Engineer: The target is a biotin/lipoyl-containing protein from Pseudonocardia.

Target sequence: MAETPIRMPKLSMTMEEGEFADWLVAPGDTVTKGTPLAVVLTDKVEMEIESEVTGTVTRLTAAEGDVVPVGGPLGYVDATDEDGLGDLDDLLS

Starting nanobody, numbered sequentially along the chain: EVQLVESGGGLVQPGGSLRLSCAASGRTSGILELGWFRQAPGKGRELVASILSATGKKYYPDSVEGRFTISRDNAKRMVYLQMNSLRAEDTAVYYCAALTLDPGGTSYYYWGQGTQVTVSS

This is the structural model for those sequences.
Amino acid sequence: MAETPIRMPKLSMTMEEGEFADWLVAPGDTVTKGTPLAVVLTDKVEMEIESEVTGTVTRLTAAEGDVVPVGGPLGYVDATDEDGLGDLDDLLS
Amino acid sequence: EVQLVESGGGLVQPGGSLRLSCAASGRTSGILELGWFRQAPGKGRELVASILSATGKKYYPDSVEGRFTISRDNAKRMVYLQMNSLRAEDTAVYYCAALTLDPGGTSYYYWGQGTQVTVSS
């Protein structure tokens, strides 16, 4: 199982932490690179976090109102090669 | 994919003024914030001014507030730092920086080459 963390991005040059506002996905959802996953806030901006990977959402660890440092995990995605480009074992099968 | 080029550094006496310029080129539409950092010998880079792209809100640390002013000209894709009442401790290499956000949610800094500012009596 290759879980990839969803991390709080740096949204301003002074940002050290952000406030988690809402999830746009649920555990079990399939996502691709660019899929909106969550909404986060700073004192300057509200912004959607998008998936960096293709895979299945496994765990949502942040909740509304949580304050999370930049780089801190918000949740997890089980990253997979969904478009038929699996590992070599799949190709040899 | 963002290029930044600083200019305007030099030697100046204490109490003097200097204006730095930064020309931005490339894919500038993804920039969240523009800013100026400085780095004195043996020290880390320190943010000295920034401006949010969306709102124009500005930030200055206490060490330069009231003396430094960031501004921009969107039509010319230029960012400026006006430095007044300069002190010896302002001596540093000054870098223009852009904070960007990729569609995949990863933040990146882009940096210019730096321009030297020396304040000496």

Analyst: All structures and binding changes here come from a model's predictions for each variant, not from measurement.

Engineer: True or false: changing the binder's E to T at position 33 and L to F at position 99 would cost it binding.

Analyst: True, a large loss is predicted, with no reliable pose. In CDR1, E33 lies against target S12 and M13 and hydrogen-bonds to M13's backbone; in CDR3, L99 touches target K10, S12 and M13. Shorter threonine may miss that bond, or phenylalanine may crowd the site.

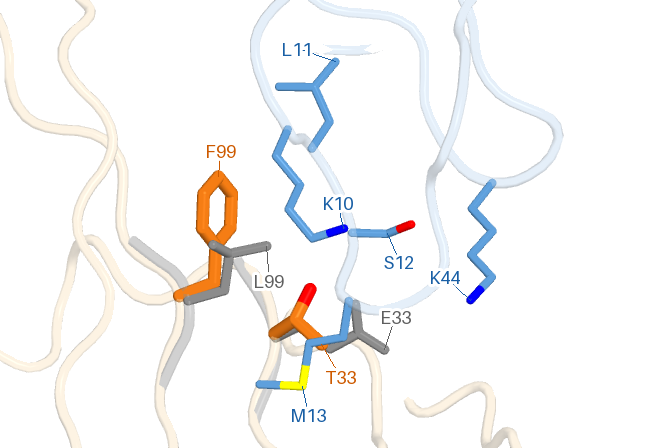
E33T and L99F overlaid on the earlier pose near target K10 to M13 and K44, with old side chains gray, new ones orange and target residues blue. Dashes in these pictures mark polar contacts in a single prediction; only those that persist from model to model count as bonds in the text.

Engineer: Is the variant with L to A at position 99 and Y to R at position 109 the better binder?

Analyst: No, it is predicted far worse, with no dependable pose. Binder L99 and CDR3's Y109 both meet target K10 and M13. Alanine removes hydrophobic surface, while arginine brings positive charge near a lysine; either could hurt.

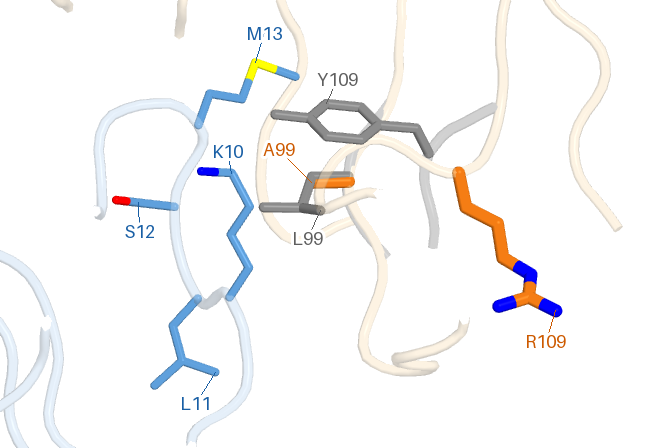
L99A and Y109R overlaid on the earlier pose near target K10 to M13.

Engineer: Are L to F at position 34 and K to I at position 57 likely to make the binder stickier?

Analyst: Yes, likely stickier, and this becomes the current lead. The contacts hardly explain it: CDR1 position 34 grazes target M13 either way, and CDR2 position 57 loses its faint contact with target K44. Removing a positive charge near that lysine may help.

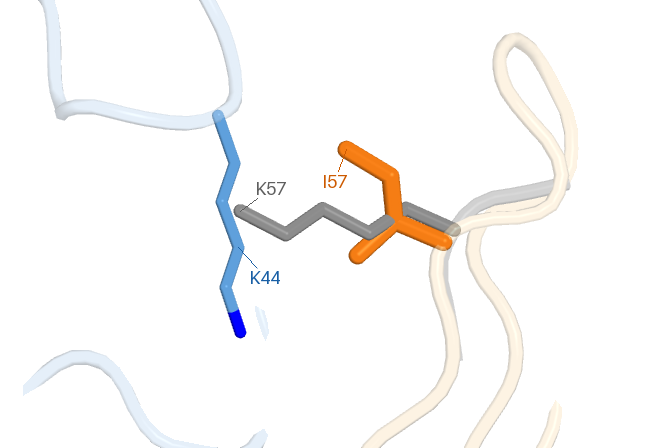
K57I beside target K44.

Engineer: With L to Y at position 52 and G to S at position 105, does the binder become less sticky?

Analyst: No, it is predicted stickier, and both substitutions join the current lead. In CDR2, L52 touches only target K44, whereas tyrosine also reaches S12 and V45 and hydrogen-bonds to L11's backbone. In CDR3, serine replaces glancing contacts by resting against target I49 and bonding to E50's backbone. Binder G104 also gains a backbone hydrogen bond to target E50, and binder E33 a salt bridge with target K44. Either substitution may drive the gain.

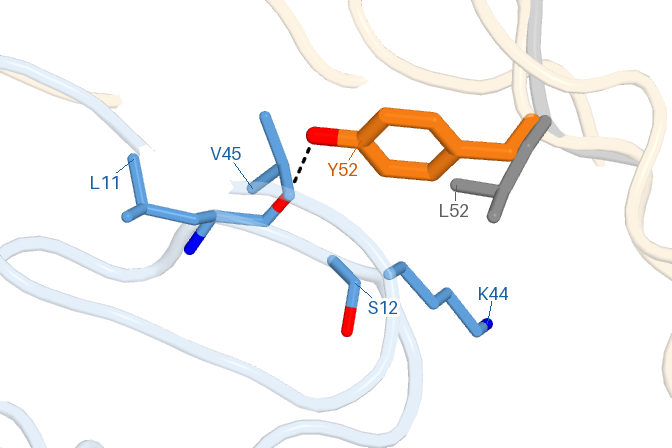
L52Y among target L11, S12, K44 and V45.

Engineer: Does Y to I at position 52 with Y to R at position 109 retain less affinity than the current lead?

Analyst: Yes, far less is predicted, and no convincing pose emerges. Isoleucine lacks tyrosine's ring and hydroxyl for the site around target L11 and K44, while arginine again replaces the ring beside target K10 and M13.

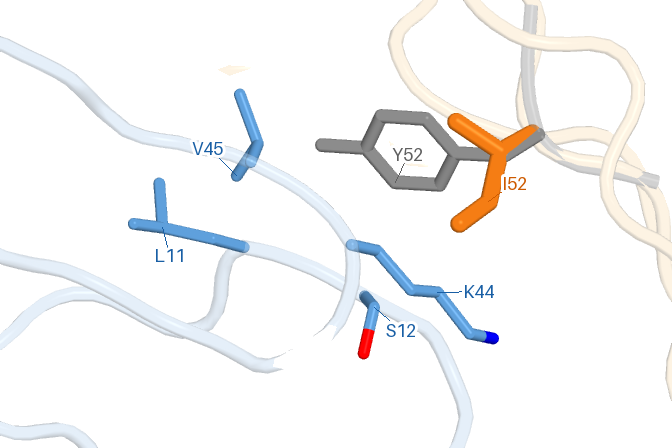
Y52I overlaid on the earlier pose near target L11, S12, K44 and V45.

Engineer: If we introduce L to P at position 32, G to E at position 35 and Y to H at position 109, should we expect improvement?

Analyst: No, expect a steep decline, with the pose uncertain. Binder L32 contacts target L11, and binder G35 sits at the edge of target M13. Proline could distort CDR1, glutamate could crowd the methionine, and histidine offers target K10 and M13 a smaller ring.

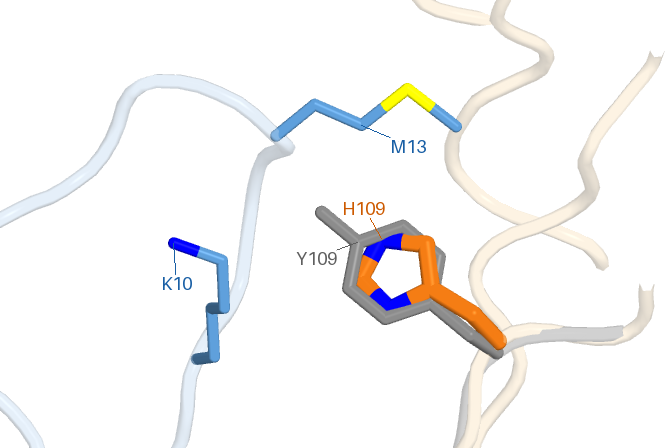
Y109H overlaid on the earlier pose near target K10 and M13.

Engineer: True or false: S to V at position 53 with Y to D at position 109 would cost binding.

Analyst: True, the predicted loss is large, with no trustworthy pose. Binder S53 in CDR2 has no stable contact, so suspicion falls on position 109. Aspartate might complement target K10's charge but cannot cover M13 as a ring does.

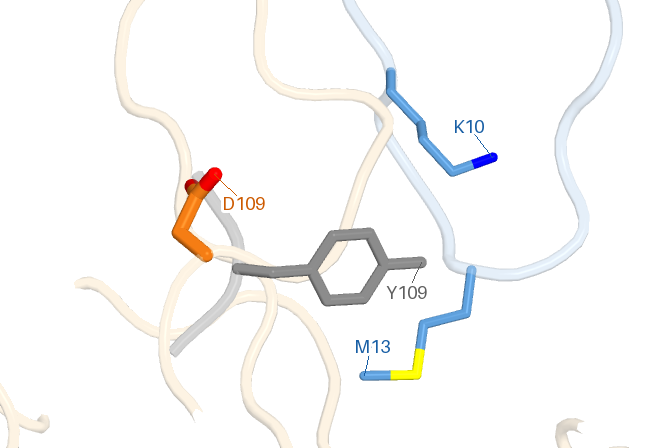
Y109D overlaid on the earlier pose near target K10 and M13.

Engineer: Does L to F at position 32 with Y to T at position 52 make the better binder?

Analyst: No, it is predicted far worse. Binder F32 still meets target L11, but T52 keeps none of tyrosine's contacts, and binder G104 loses its bond to target E50. Threonine's short reach is the likelier cause.

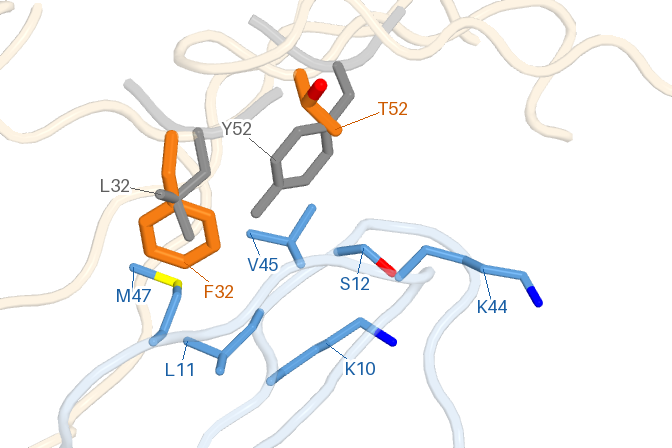
Y52T and L32F near target L11, S12, K44 and V45.

Engineer: Are Y to F at position 52 and S to Y at position 105 likely to make it stickier?

Analyst: No, likely far less sticky. Binder F52 keeps the ring contacts but has no hydroxyl for target L11's backbone. Binder Y105 touches target I49 and bonds to E50, though no longer to its backbone. The G104 bond and binder L101's contact with target L11 also disappear, so the missing hydroxyl or a displaced CDR3 could be responsible.

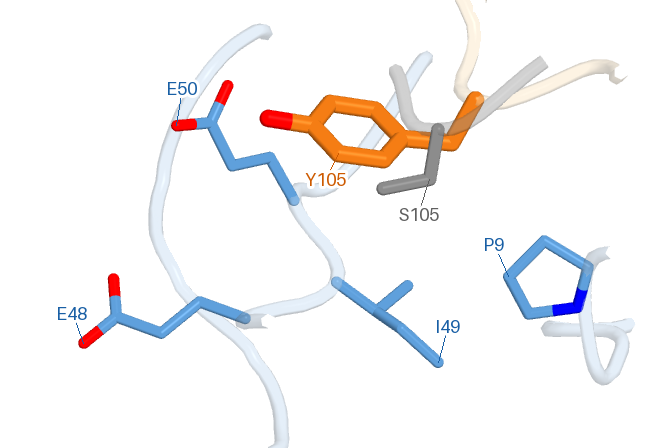
S105Y beside target P9, E48, I49 and E50.

Engineer: With T to V at position 100 and L to I at position 101, does stickiness fall?

Analyst: No, it is predicted to rise, giving a new current lead. The contacts don't show why: binder position 100 makes no lasting contact either way, I101 only brushes target L11 and M47 where leucine sits snugly, and binder S107 stops resting against target K10. Two beta-branched hydrophobic residues might favor a useful CDR3 shape.

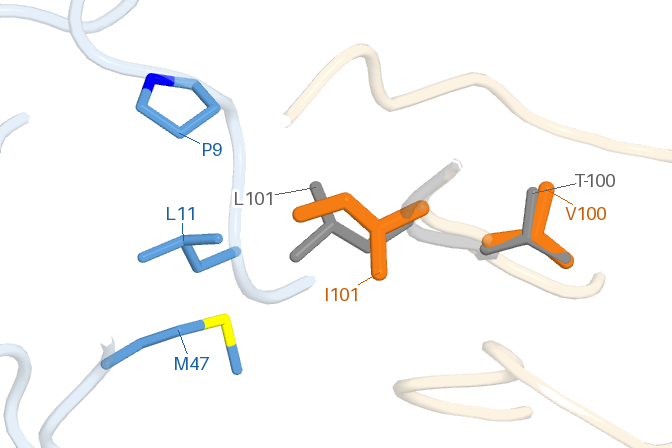
T100V and L101I near target P9, L11 and M47.

Engineer: Does I to L at position 101 with Y to L at position 109 retain less affinity?

Analyst: Yes, less is predicted. Binder L101 regains firm contact with target L11, but L109 loses target K10 and scarcely reaches M13. Hydrophobicity alone may not replace the ring, though the reversal at 101 could also contribute.

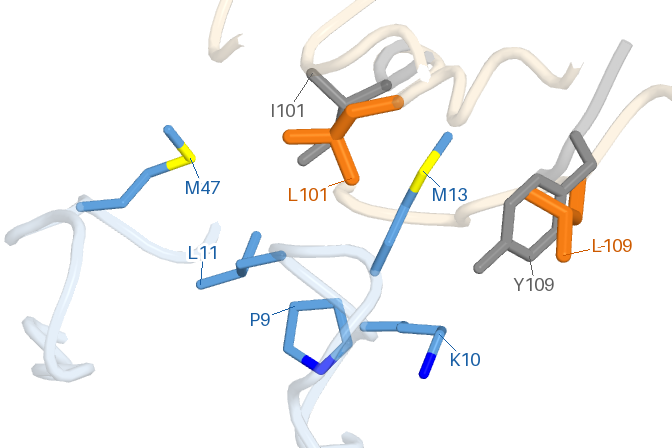
I101L and Y109L near target K10, L11, M13 and M47.

Engineer: If we introduce S to G at position 50 and L to F at position 99, should the binder improve?

Analyst: No, expect a large decline. CDR2 position 50 loses only a faint touch on target K44, and F99 keeps leucine's contacts with target K10 through M13. But the binder loses E33's salt bridge, Y52's hydrogen bond and Y109's contact with target K10, suggesting that the larger ring disturbs its neighbors.

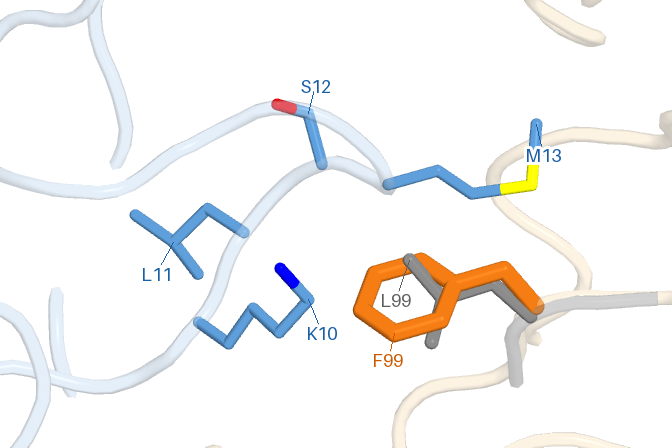
L99F near target K10 to M13, with the old binder overlaid on the new pose.

Engineer: True or false: S to F at position 29, T to I at position 106 and S to T at position 107 would cost binding.

Analyst: False, a gain is predicted, and all three enter the current lead. CDR1 position 29 has no consistent contact either way. In CDR3, I106 trades a hydrogen bond with target E52 for close contact, while T107 keeps the bond to target K10's backbone and also leans against that lysine. The extra nonpolar surface may help.

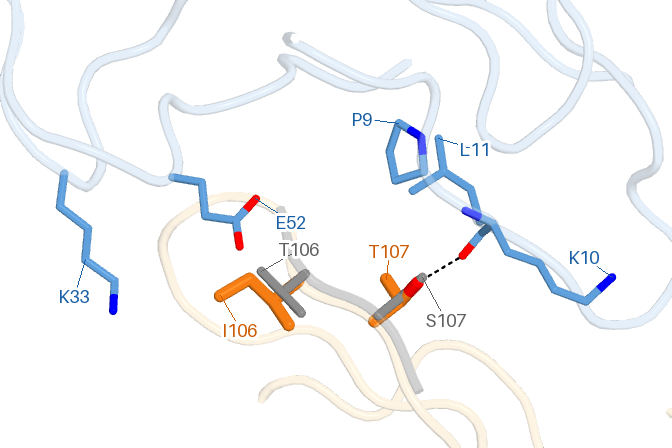
T106I and S107T near target P9, K10 and E52.

Engineer: Is the variant with Y to N at position 52 and S to T at position 105 the better binder?

Analyst: No, it is predicted far worse. Binder T105 keeps serine's contacts and adds target P9 and a bond to E48's backbone. Binder N52 loses all of tyrosine's contacts, which probably outweighs those additions.

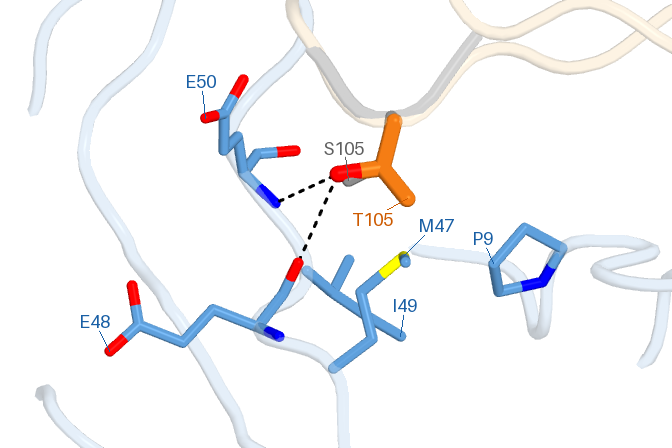
S105T beside target P9 and M47 to E50.

Engineer: Are I to V at position 57 and L to F at position 99 likely to make it stickier?

Analyst: No, likely far less sticky, with no settled pose. In the current lead, I57 rests against target K44, so shortening it may matter. But F99 has now accompanied large predicted losses with three different partners, suggesting too little room beside target M13.

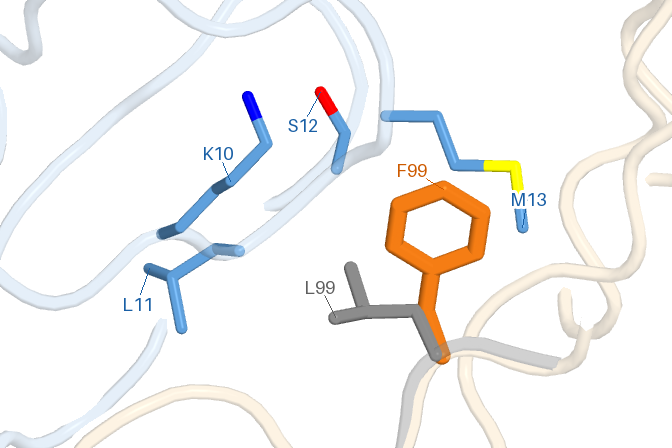
L99F overlaid on the earlier pose near target K10 to M13.

Engineer: With P to I at position 103 and S to T at position 105, does it become less sticky?

Analyst: No, it is predicted about equally sticky, so the current lead stays. In CDR3, I103 contacts target K33 and G34, where proline only skims K33 and E50, and T105 repeats its added contacts. Binder I101 gains contact with target M47, while binder I57 loses target K44. Threonine seems tolerated, which further implicates N52 in the earlier loss.

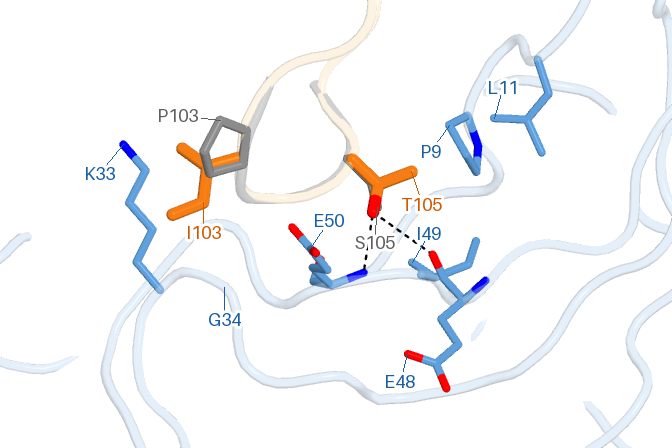
P103I and S105T near target P9, K33, G34 and E48 to E50.

Engineer: Which design comes out best?

Analyst: The one carrying F29, F34, Y52, I57, V100, I101, S105, I106 and T107. It is predicted to bind far better than the start, with a confidently modelled interface.

Final sequence: EVQLVESGGGLVQPGGSLRLSCAASGRTFGILEFGWFRQAPGKGRELVASIYSATGIKYYPDSVEGRFTISRDNAKRMVYLQMNSLRAEDTAVYYCAALVIDPGSITYYYWGQGTQVTVSS

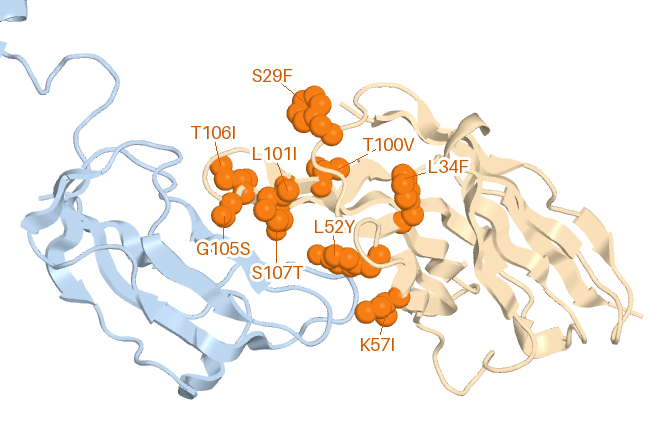
The final complex, with the target pale blue, the binder pale orange and side chains that differ from the start as orange spheres.

Engineer: What does this target want from a binder?

Analyst: The predictions favor enclosing the target's K10 to T14 loop. Binder L99, Y109 and framework F37 and L47 surround M13 with hydrophobic surface, while L32 meets L11 and Y59 meets T14. Binder E33 supplies an acid for target K44 and a bond to M13's backbone, and Y52 offers both a ring and a hydrogen bond, with nonpolar I57 nearby.

In CDR3, they favor G104 and a small hydroxyl residue at 105 bonding along the target strand at E50, followed by I106 against target E52 and T107 against target K10. They argue against replacing either tyrosine at 52 or 109, resizing L99, or putting a bulky ring at 105. Because substitutions always come in groups, these individual preferences remain inferences.